# Minibinder design against the SoxY-related AACIE arm protein

The target was the SoxY-related AACIE arm protein from Pseudomonadota.

Target sequence: MTTRPSSRRRLLLQAGAGLAAQVLVRPASAQDAAAMAAAVSQFAGGQPVRRGRVKLEIATLVDNGNVVPLRVTVDSPMSAADHVSEIAIYNEKNPQKDVGRFTLGPRAGKAEVSTRIRLATSQKLTALARLSDGSVWSDTVDVVVVLAACIEGES

Starting minibinder: GVDITVDVEVDPDDPKKKTVTVDSDPDEDDYDEEVTVTVRIKDDDGEYTLTMTFNLWNNYHQVTLQQ

Here is the predicted structure of the unmutated complex.
């Protein structure tokens, strides 16, 4: 009857089966962080993700989560030998983890992307860049949506 | 369908500076749709191709070029 077993009580009921079952319960916030980390790992493709060169600019305190401007810039000369090939932006807690992916190249001349993002709640955002040498760089920012509880309209 | 608007604005004081804007107004049923937009820009110096991939949940994107 109970779909809510504690991790230890059911061993007595399982004696005939000869096994012990473990239930691993993770908080919802841990699932969100794990999903973003998986997206970051997939982008990196086995490369170490380094901090630096990438600047994610967004207000860290936001009144309206429905239209939040952000800008990503990457420190690069955008030359044939040293340029940004791809930028990706991920969020932690929105329904879709991908904000956007942008394929650039040296003829872009500048590694600068702007987006208006919808934030379901306070969360982390990560911007990533892959450079022409294959290296992967990042910036992560925490954004607080101050009126999230007020936006929900509960009083 | 979803209408997607692509605009390329050339800076009036600097013809090498361009802003590519992609904007859409999706219905709620389209929010999890992923789209890829390819923009080709030709000038006397050649052709540049920009590719953007995003879910319609985040429906406004802009790339600044300095060519």
């Amino acid at each position: 009857m109970t779909t809510r077993p504690s991790s230890r009580r059911r061993l007595l009921l399982q004696a005939g089966a000869g096994l012990a079952a473990q239930v691993l319960v993770r908080p919802a916030s841990a699932q969100d962080a794990a999903a973003m980390a998986a997206a970051v790992s997939q982008f990196a493709g086995g490369q170490p993700v380094r901090r630096g060169r990438v600047k994610l600019e967004i207000a860290t305190l936001v009144d309206n989560g429905n239209v939040v401007p952000l800008r990503v810039t990457v420190d690069s000369p955008m030359s044939a030998a040293d340029h940004v090939s791809e930028i990706a932006i991920y969020n932690e807690k929105n329904p879709q983890k991908d904000v956007g992916r942008f394929t650039l190249g040296p003829r872009a001349g500048k590694a600068e992307v702007s987006t208006r993002i919808r934030l379901a709640t306070s969360q982390k955002l990560t911007a990533l860049a892959r450079l022409s040498d294959g290296s992967v760089w990042s910036d992560t920012v925490d954004v607080v949506v101050v009126l999230a509880a007020c936006i929900e309209g509960e009083s | 369908g979803v209408d997607i608007t692509v605009d390329v604005e050339v800076d009036p004081d600097d013809p090498k500076k361009k802003t590519v804007t992609v904007d859409s107004d999706p219905d709620e049923d389209d929010y999890d749709e992923e789209v890829t937009v390819t923009v080709r820009i030709k000038d006397d110096d050649g052709e540049y191709t920009l590719t953007m991939t995003f879910n319609l949940w985040n429906n406004y994107h802009q790339v600044t070029l300095q060519q």

All structures and outcomes here were computed, and none was measured.

## Binder strands near target Asp98 and Phe102

The first mutant was Glu34Arg+Phe54Leu. In binder strand 3, Glu34 formed a salt bridge with target Arg101 but lay near the like-charged target Asp98; Phe54, in strand 4, grazed target Val99 and Gly100. The mutant was predicted to bind more loosely than its parent, the starting design. Arg34 paired with target Asp98 and Leu54 reached target Phe102, but the binder shifted and lost packing on target Gln96 and Arg101, possibly offsetting those gains.

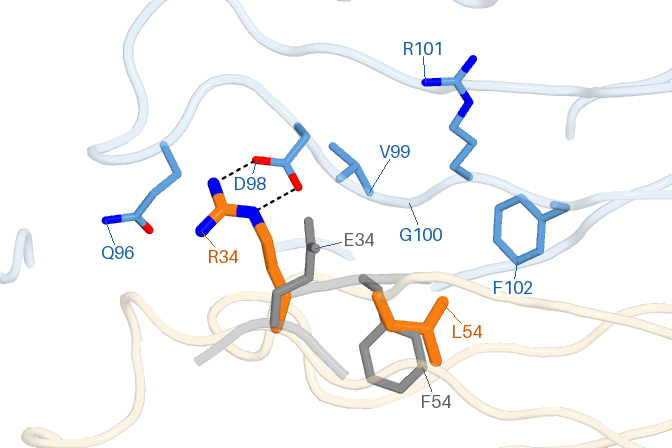
Glu34Arg+Phe54Leu near target Asp98, Arg101 and Phe102, with old side chains gray, new ones orange and target residues blue. The close-ups each come from a single predicted structure, whose polar contacts are dashed; only those that persist from model to model count as bonds in the text.

Glu34Leu+Leu65Asp removed the same charge and replaced a strand 5 leucine resting on target Ala108. This binder was a far weaker predicted hit than the parent. It could not be placed reliably, though aspartate would plausibly suit that nonpolar contact poorly.

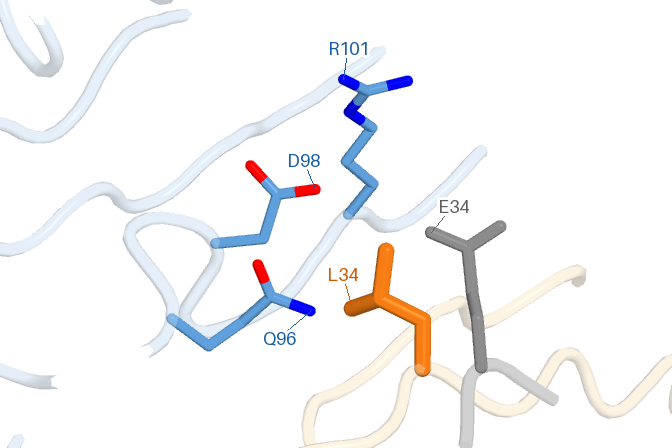
Glu34Leu near target Asp98 and Arg101.

Glu34Gln+Leu50His also neutralized binder position 34, and changed a strand 4 residue that skimmed target Thr103 and Leu104. Engineered into the parent, the pair greatly loosened predicted binding. No trustworthy complex emerged to explain why.

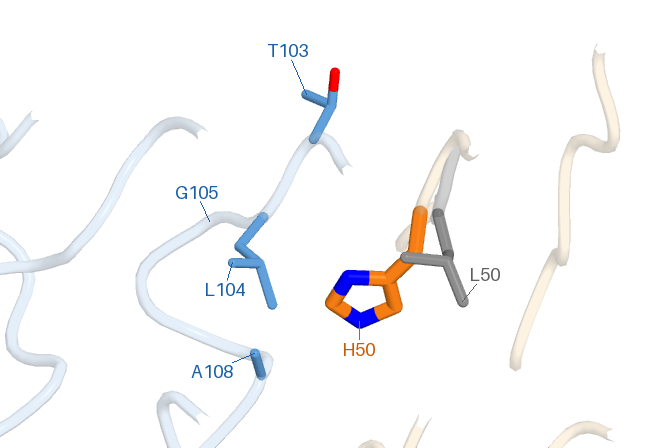
Leu50His near target Thr103 and Leu104.

Leu50Trp+Val63Ala enlarged that leucine and trimmed a strand 5 valine lying against target Phe102. Modeling suggested much looser binding. Trp50 hardly met the target, Ala63 no longer reached the phenylalanine, and the binder moved, losing hydrogen bonds to target Arg107, Glu112 and Arg118. Either added bulk or lost hydrophobic contact could have unseated it.

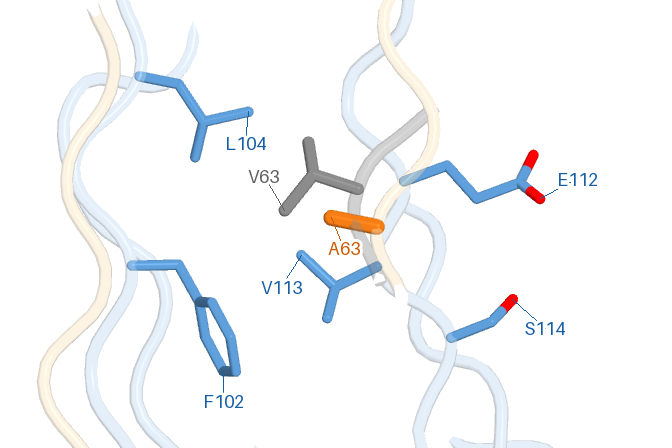
Val63Ala near target Phe102 and Ser114.

Phe54Leu+Asn59Pro+Gln62Glu revisited binder Phe54, alongside loop residue Asn59, which had no stable partner, and Gln62, whose backbone paired with target Ser114. The mutant was expected to bind about as well as the parent. Leu54 met target Phe102, Pro59 stayed peripheral, and Glu62 kept the backbone bond, which may explain the tolerance.

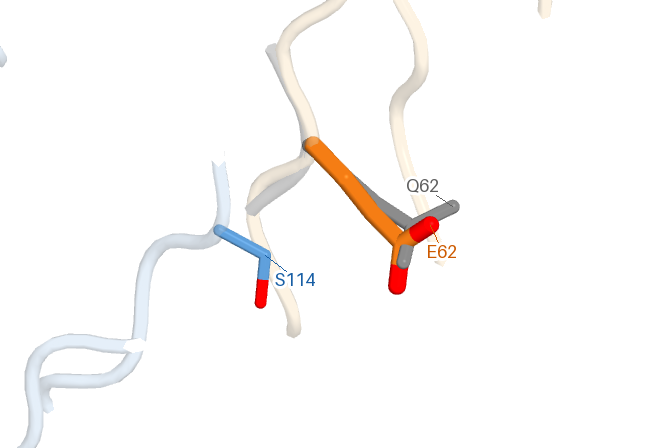
Gln62Glu at target Ser114, with the old binder overlaid on the new pose.

## Strand pairing and the target's arginines

In Tyr31Glu+Glu34Gln+Tyr60Asp, the Glu34 salt bridge was removed along with two binder tyrosines: Tyr31 lay on and hydrogen-bonded to target Arg118, and Tyr60 lay on and backbone-paired with target Arg116. The result was a much weaker predicted hit. Gln34 bonded to target Asp98, but Glu31 disengaged, and strand 5 lost backbone bonds to target Ser114 and Arg116. Aromatic rings can stack on arginine, and opposite charge may have been a poor substitute.

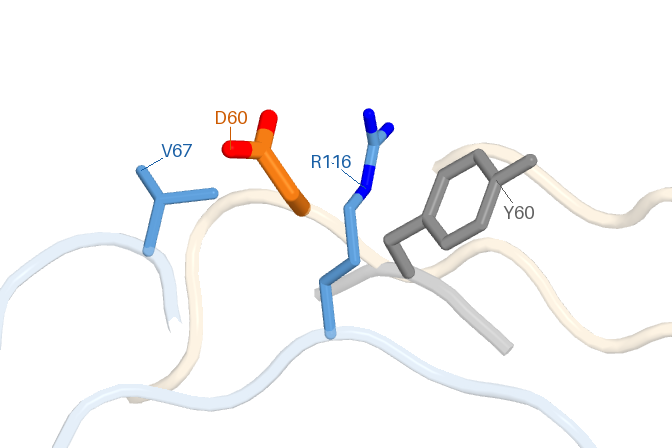
Tyr60Asp beside target Arg116.

Tyr48Asp+Gln67Ile changed a strand 4 ring covering target Arg107 and Ala108, and the terminal glutamine, which bonded to that arginine's backbone. The mutations loosened computed binding. Asp48 bonded to the same backbone and Ile67 touched target Ala108, but binder Glu47 lost its hydrogen bond to target Arg107. The smaller aspartate perhaps covered this helix less well.

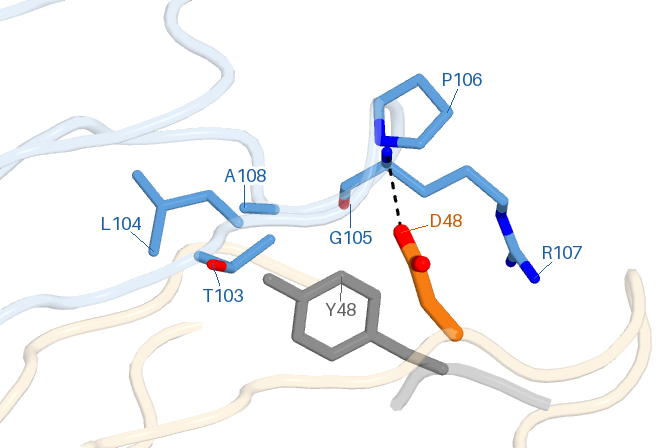
Tyr48Asp near target Gly105, Arg107 and Ala108.

Phe54Gln+Thr64Val+Gln66Ala altered the lightly engaged Phe54 and two strand 5 residues: Thr64 backbone-paired with target Glu112, while Gln66 paired with target Ala108 and leaned on target Lys110. The model indicated far looser binding. The binder slid, Gln54 and Val64 found no lasting partners, and both backbone pairings disappeared. These side chains may have helped position the strands.

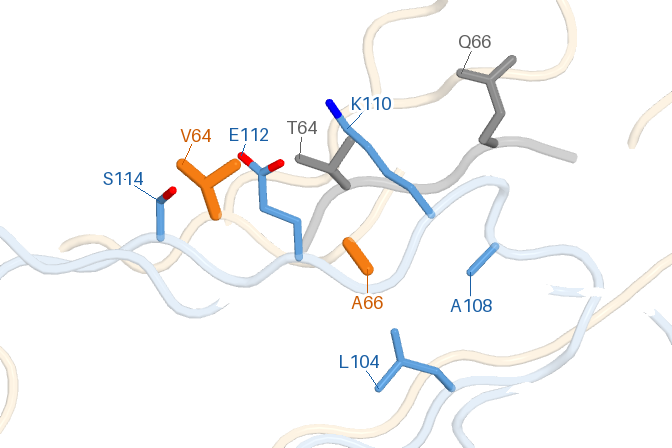
Thr64Val+Gln66Ala near target Ala108, Lys110 and Glu112, with the old binder overlaid on the new pose.

Asp45Glu+Tyr48Lys lengthened a loop residue at the fringe of target Arg107 and again replaced the ring over target Arg107 and Ala108. Predicted binding was looser than the parent's. Glu45 remained marginal, Lys48 touched only the arginine, and binder Leu65 left target Ala108. Despite new backbone bonds elsewhere, losing the ring may again have been costly.

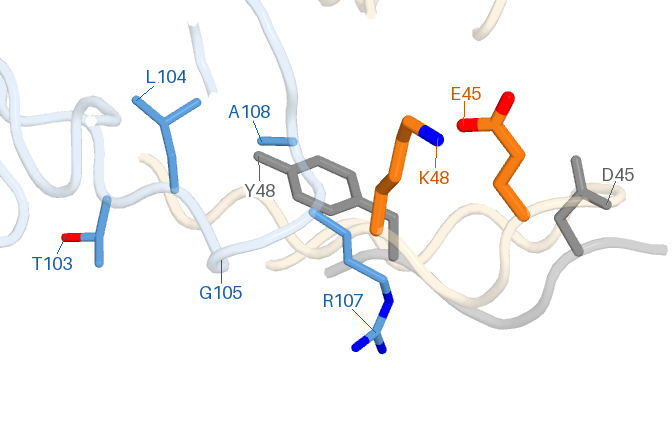
Asp45Glu+Tyr48Lys near target Arg107 and Ala108.

Asp43Glu+Asn58Glu+Gln62Phe changed three binder contacts: the Asp43 salt bridge to target Arg107, the Gln62 pairing with target Ser114, and loop residue Asn58, which nestled against target Val99 and Ile117 while bonding to the target Arg118 backbone. This was a far weaker hit in the prediction. No dependable pose was found; a charge beside those hydrophobic residues was one possible cause.

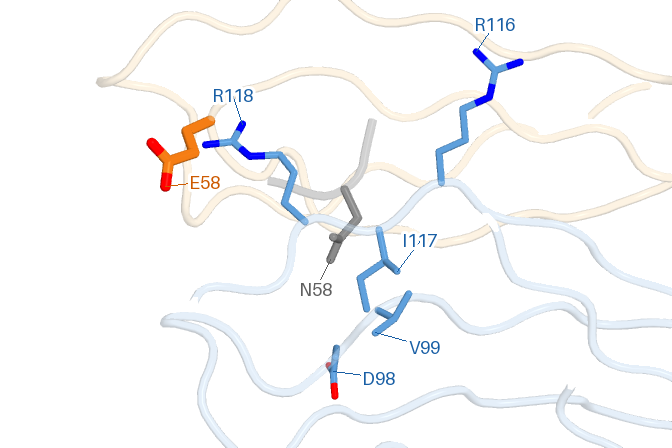
Asn58Glu near target Val99, Ile117 and Arg118, with the mutant overlaid on the earlier pose.

Glu34Gln+Tyr60Trp+His61Gln replaced the binder's partners for target Arg101 and Arg116, plus His61, which touched target Phe102 and both contacted and bonded to target Thr115. The mutations sharply loosened modeled binding. Gln34 bonded to target Asp98, and Trp60 contacted target Val67 and Arg116 without the backbone pairing. Gln61 kept the hydrogen bond but not the packing, hinting that histidine's ring mattered.

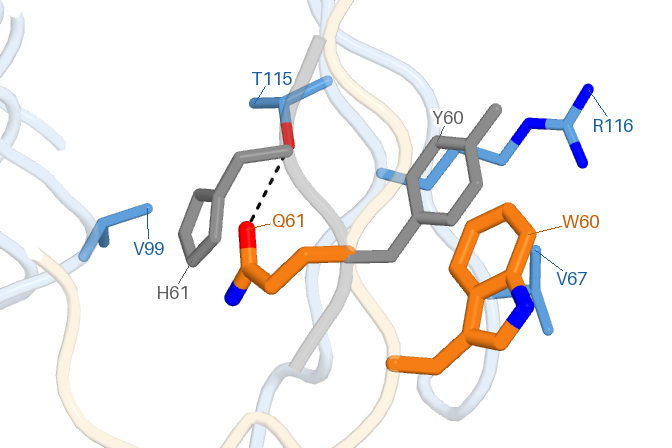
Tyr60Trp+His61Gln near target Val67, Thr115 and Arg116, with the old binder overlaid on the new pose.

Met52Val+Asn58Ile shortened the strand 4 methionine on target Phe102 and removed the amide that bonded to the target Arg118 backbone. Modeling suggested much looser binding. The binder's position was uncertain, but valine has less reach and isoleucine's side chain cannot hydrogen-bond, so either could have contributed.

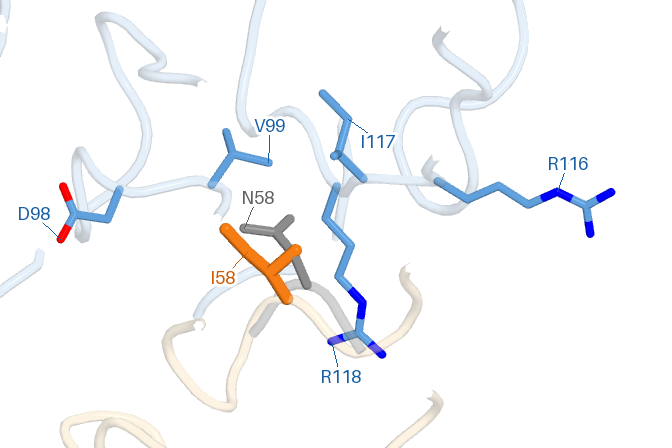
Asn58Ile near target Val99, Ile117 and Arg118.

## The target loop from Asn94 to Asp98

Glu34Arg+Asn59Pro reversed the binder charge between target Asp98 and Arg101 and replaced the unengaged loop asparagine. The mutant was predicted to bind more tightly and became the parent. Arg34 formed a salt bridge with target Asp98, and binder His61 gained contact with target Val99. Pro59 had no regular partner but may have stiffened its loop. Neither mutation had helped in the earlier combinations containing Phe54Leu, so neither could take sole credit.

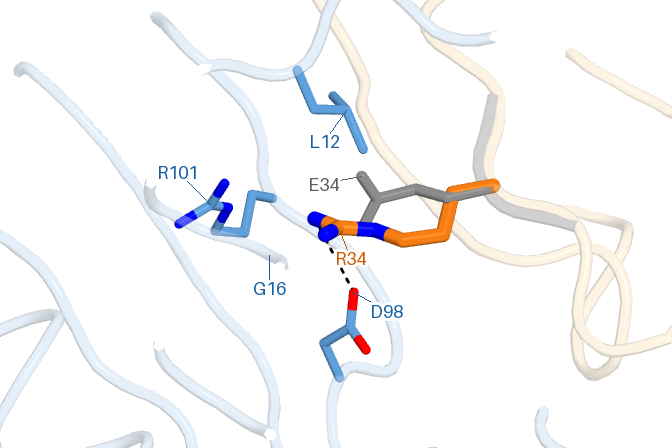
Glu34Arg near target Asp98 and Arg101, with the old binder overlaid on the new pose.

Asp32Trp+Asp45Ser+Leu65Phe changed binder residues touching target Gln96, Arg107 (faintly) and Ala108, respectively. It was a comparable predicted hit to the new parent and was not kept. Trp32 spread across target Pro95, Gln96, Ile151 and Glu154, Ser45 bonded to target Arg107, and Phe65 stayed on target Ala108. The binder shifted and paired with the target's N-terminal segment, but losses including the binder Asp43 salt bridge may have canceled the gains.

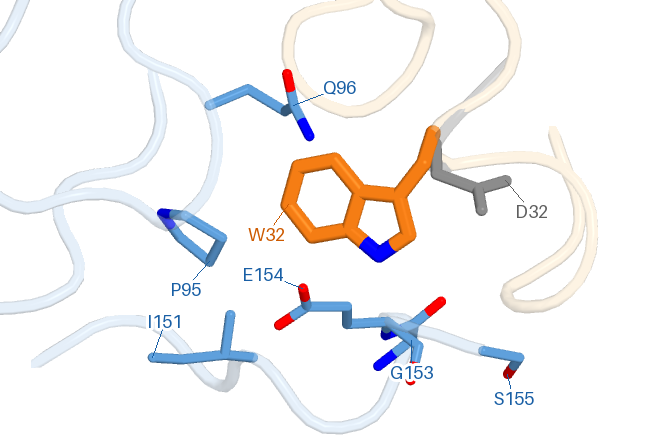
Asp32Trp near target Pro95, Gln96, Ile151 and Glu154.

Asp32Ser+Met52Gln+Asn55Gln altered binder Asp32 on target Gln96, Met52 on target Phe102, and Asn55, which touched target Gln96 and bonded to target Asp98. Together they loosened predicted binding. Ser32 withdrew, Gln55 bonded to target Gln96 and the Asp98 backbone, and binder Asp43 lost its salt bridge. Gln52 still reached the phenylalanine, though a polar amide probably suited it less well.

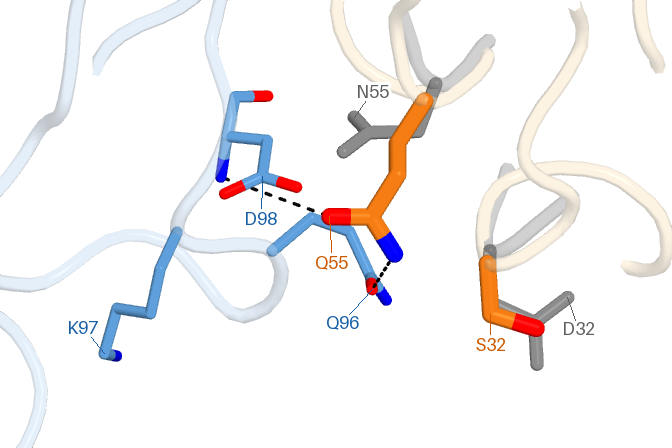
Asp32Ser+Asn55Gln near target Gln96 and Asp98.

Trp57Tyr+Asn58Gly+His61Pro replaced binder Trp57, which covered target Asn94, Pro95 and Arg118, together with Asn58 on target Val99 and Ile117 and His61 on target Val99, Phe102 and Thr115. The prediction was for far looser binding. No convincing complex formed. All three side chains shrank, and proline could also have disrupted strand 5.

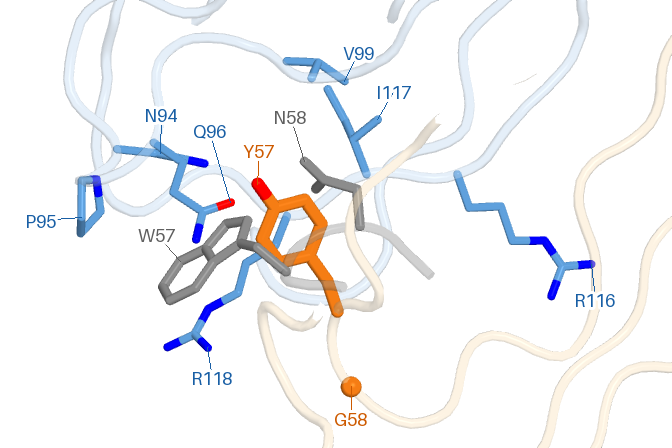
Trp57Tyr+Asn58Gly near target Pro95, Val99, Ile117 and Arg118.

## The target helix around Arg107

Asp45Asn+Glu47Tyr+Leu65Lys changed binder Asp45, at the edge of target Arg107, Glu47, whose backbone bonded to that arginine, and Leu65 on target Ala108. The mutant was computed to bind more tightly and became the parent. Asn45 settled against target Arg107, Tyr47 kept the backbone bond, and Lys65 bonded to the arginine's backbone as binder Gln67 let go. Binder Tyr48 and Thr64 added hydrogen bonds to target Gly105 and Glu112, suggesting a closer fit.

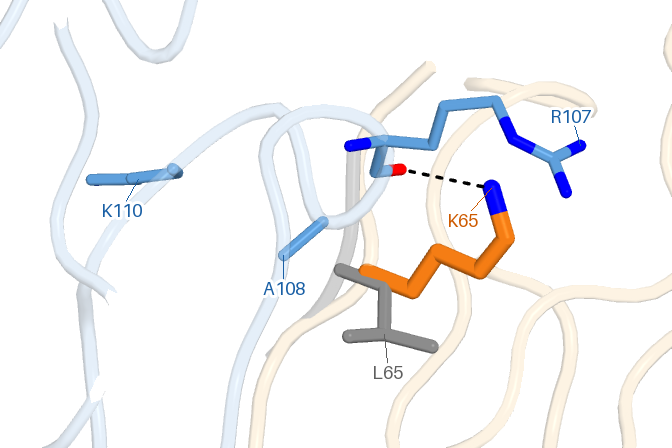
Leu65Lys near target Arg107, Ala108 and Lys110.

Asn45Asp+Tyr47Glu restored the acids at two binder positions contacting target Arg107, leaving Lys65 in place. This was a much weaker predicted hit than the parent. Both acids bonded to the arginine through their backbones, but the Lys65 bond and the added Thr64 bond vanished. Lys65 therefore seemed to need Asn45, Tyr47 or both.

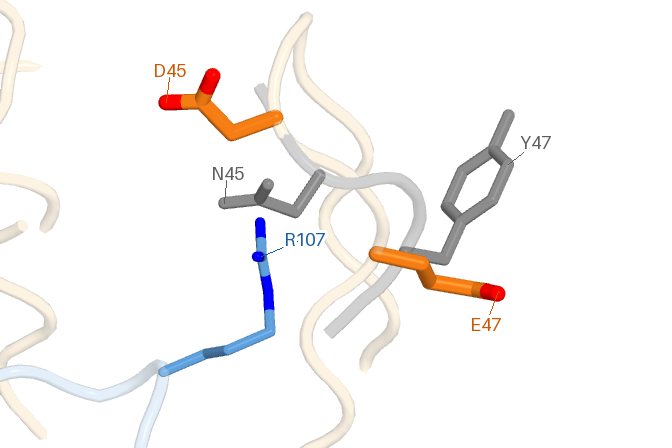
Asn45Asp+Tyr47Glu beside target Arg107.

## What the target wants from a binder

The best design carried Glu34Arg+Asp45Asn+Glu47Tyr+Asn59Pro+Leu65Lys. It had a confidently modeled interface and was predicted to bind more tightly than the start.

Final sequence: GVDITVDVEVDPDDPKKKTVTVDSDPDEDDYDERVTVTVRIKDDNGYYTLTMTFNLWNPYHQVTKQQ

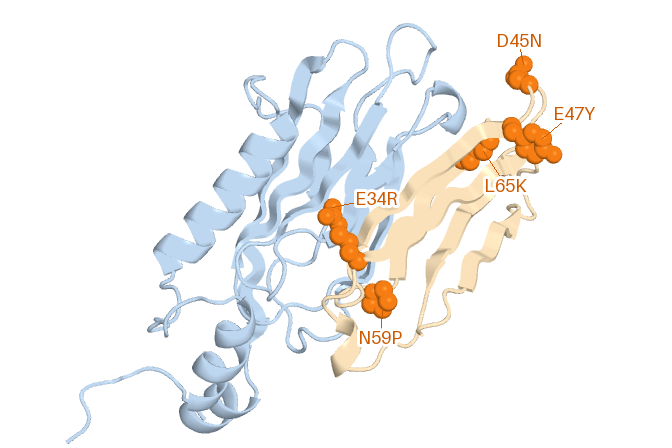
The final complex, with the target pale blue, the binder pale orange and side chains differing from the start as orange spheres.

The predictions favored two binder strands pairing with the target's backbone: strand 4 at target Arg101 and Thr103, and strand 5 at target Glu112, Ser114 and Arg116. Target Phe102 suited nonpolar or ring side chains, supplied by binder Met52, His61 and Val63. Aromatic binder residues Tyr31, Tyr48, Trp57 and Tyr60 covered the target's arginines, while binder Asn58 offered a small, neutral hydrogen-bonding group beside target Val99 and Ile117.

Charge was favored selectively, with binder Arg34 facing target Asp98 and binder Asp43 facing target Arg107. Binder Arg34 was favored together with Pro59, and Lys65 together with neutral Asn45 and Tyr47. Since every mutant combined mutations, these single-position preferences remain inferences. The predictions argued against swapping the tyrosines for charged residues, shrinking the side chains on target Phe102, replacing binder Asn58, or adding acids merely because a target arginine was near.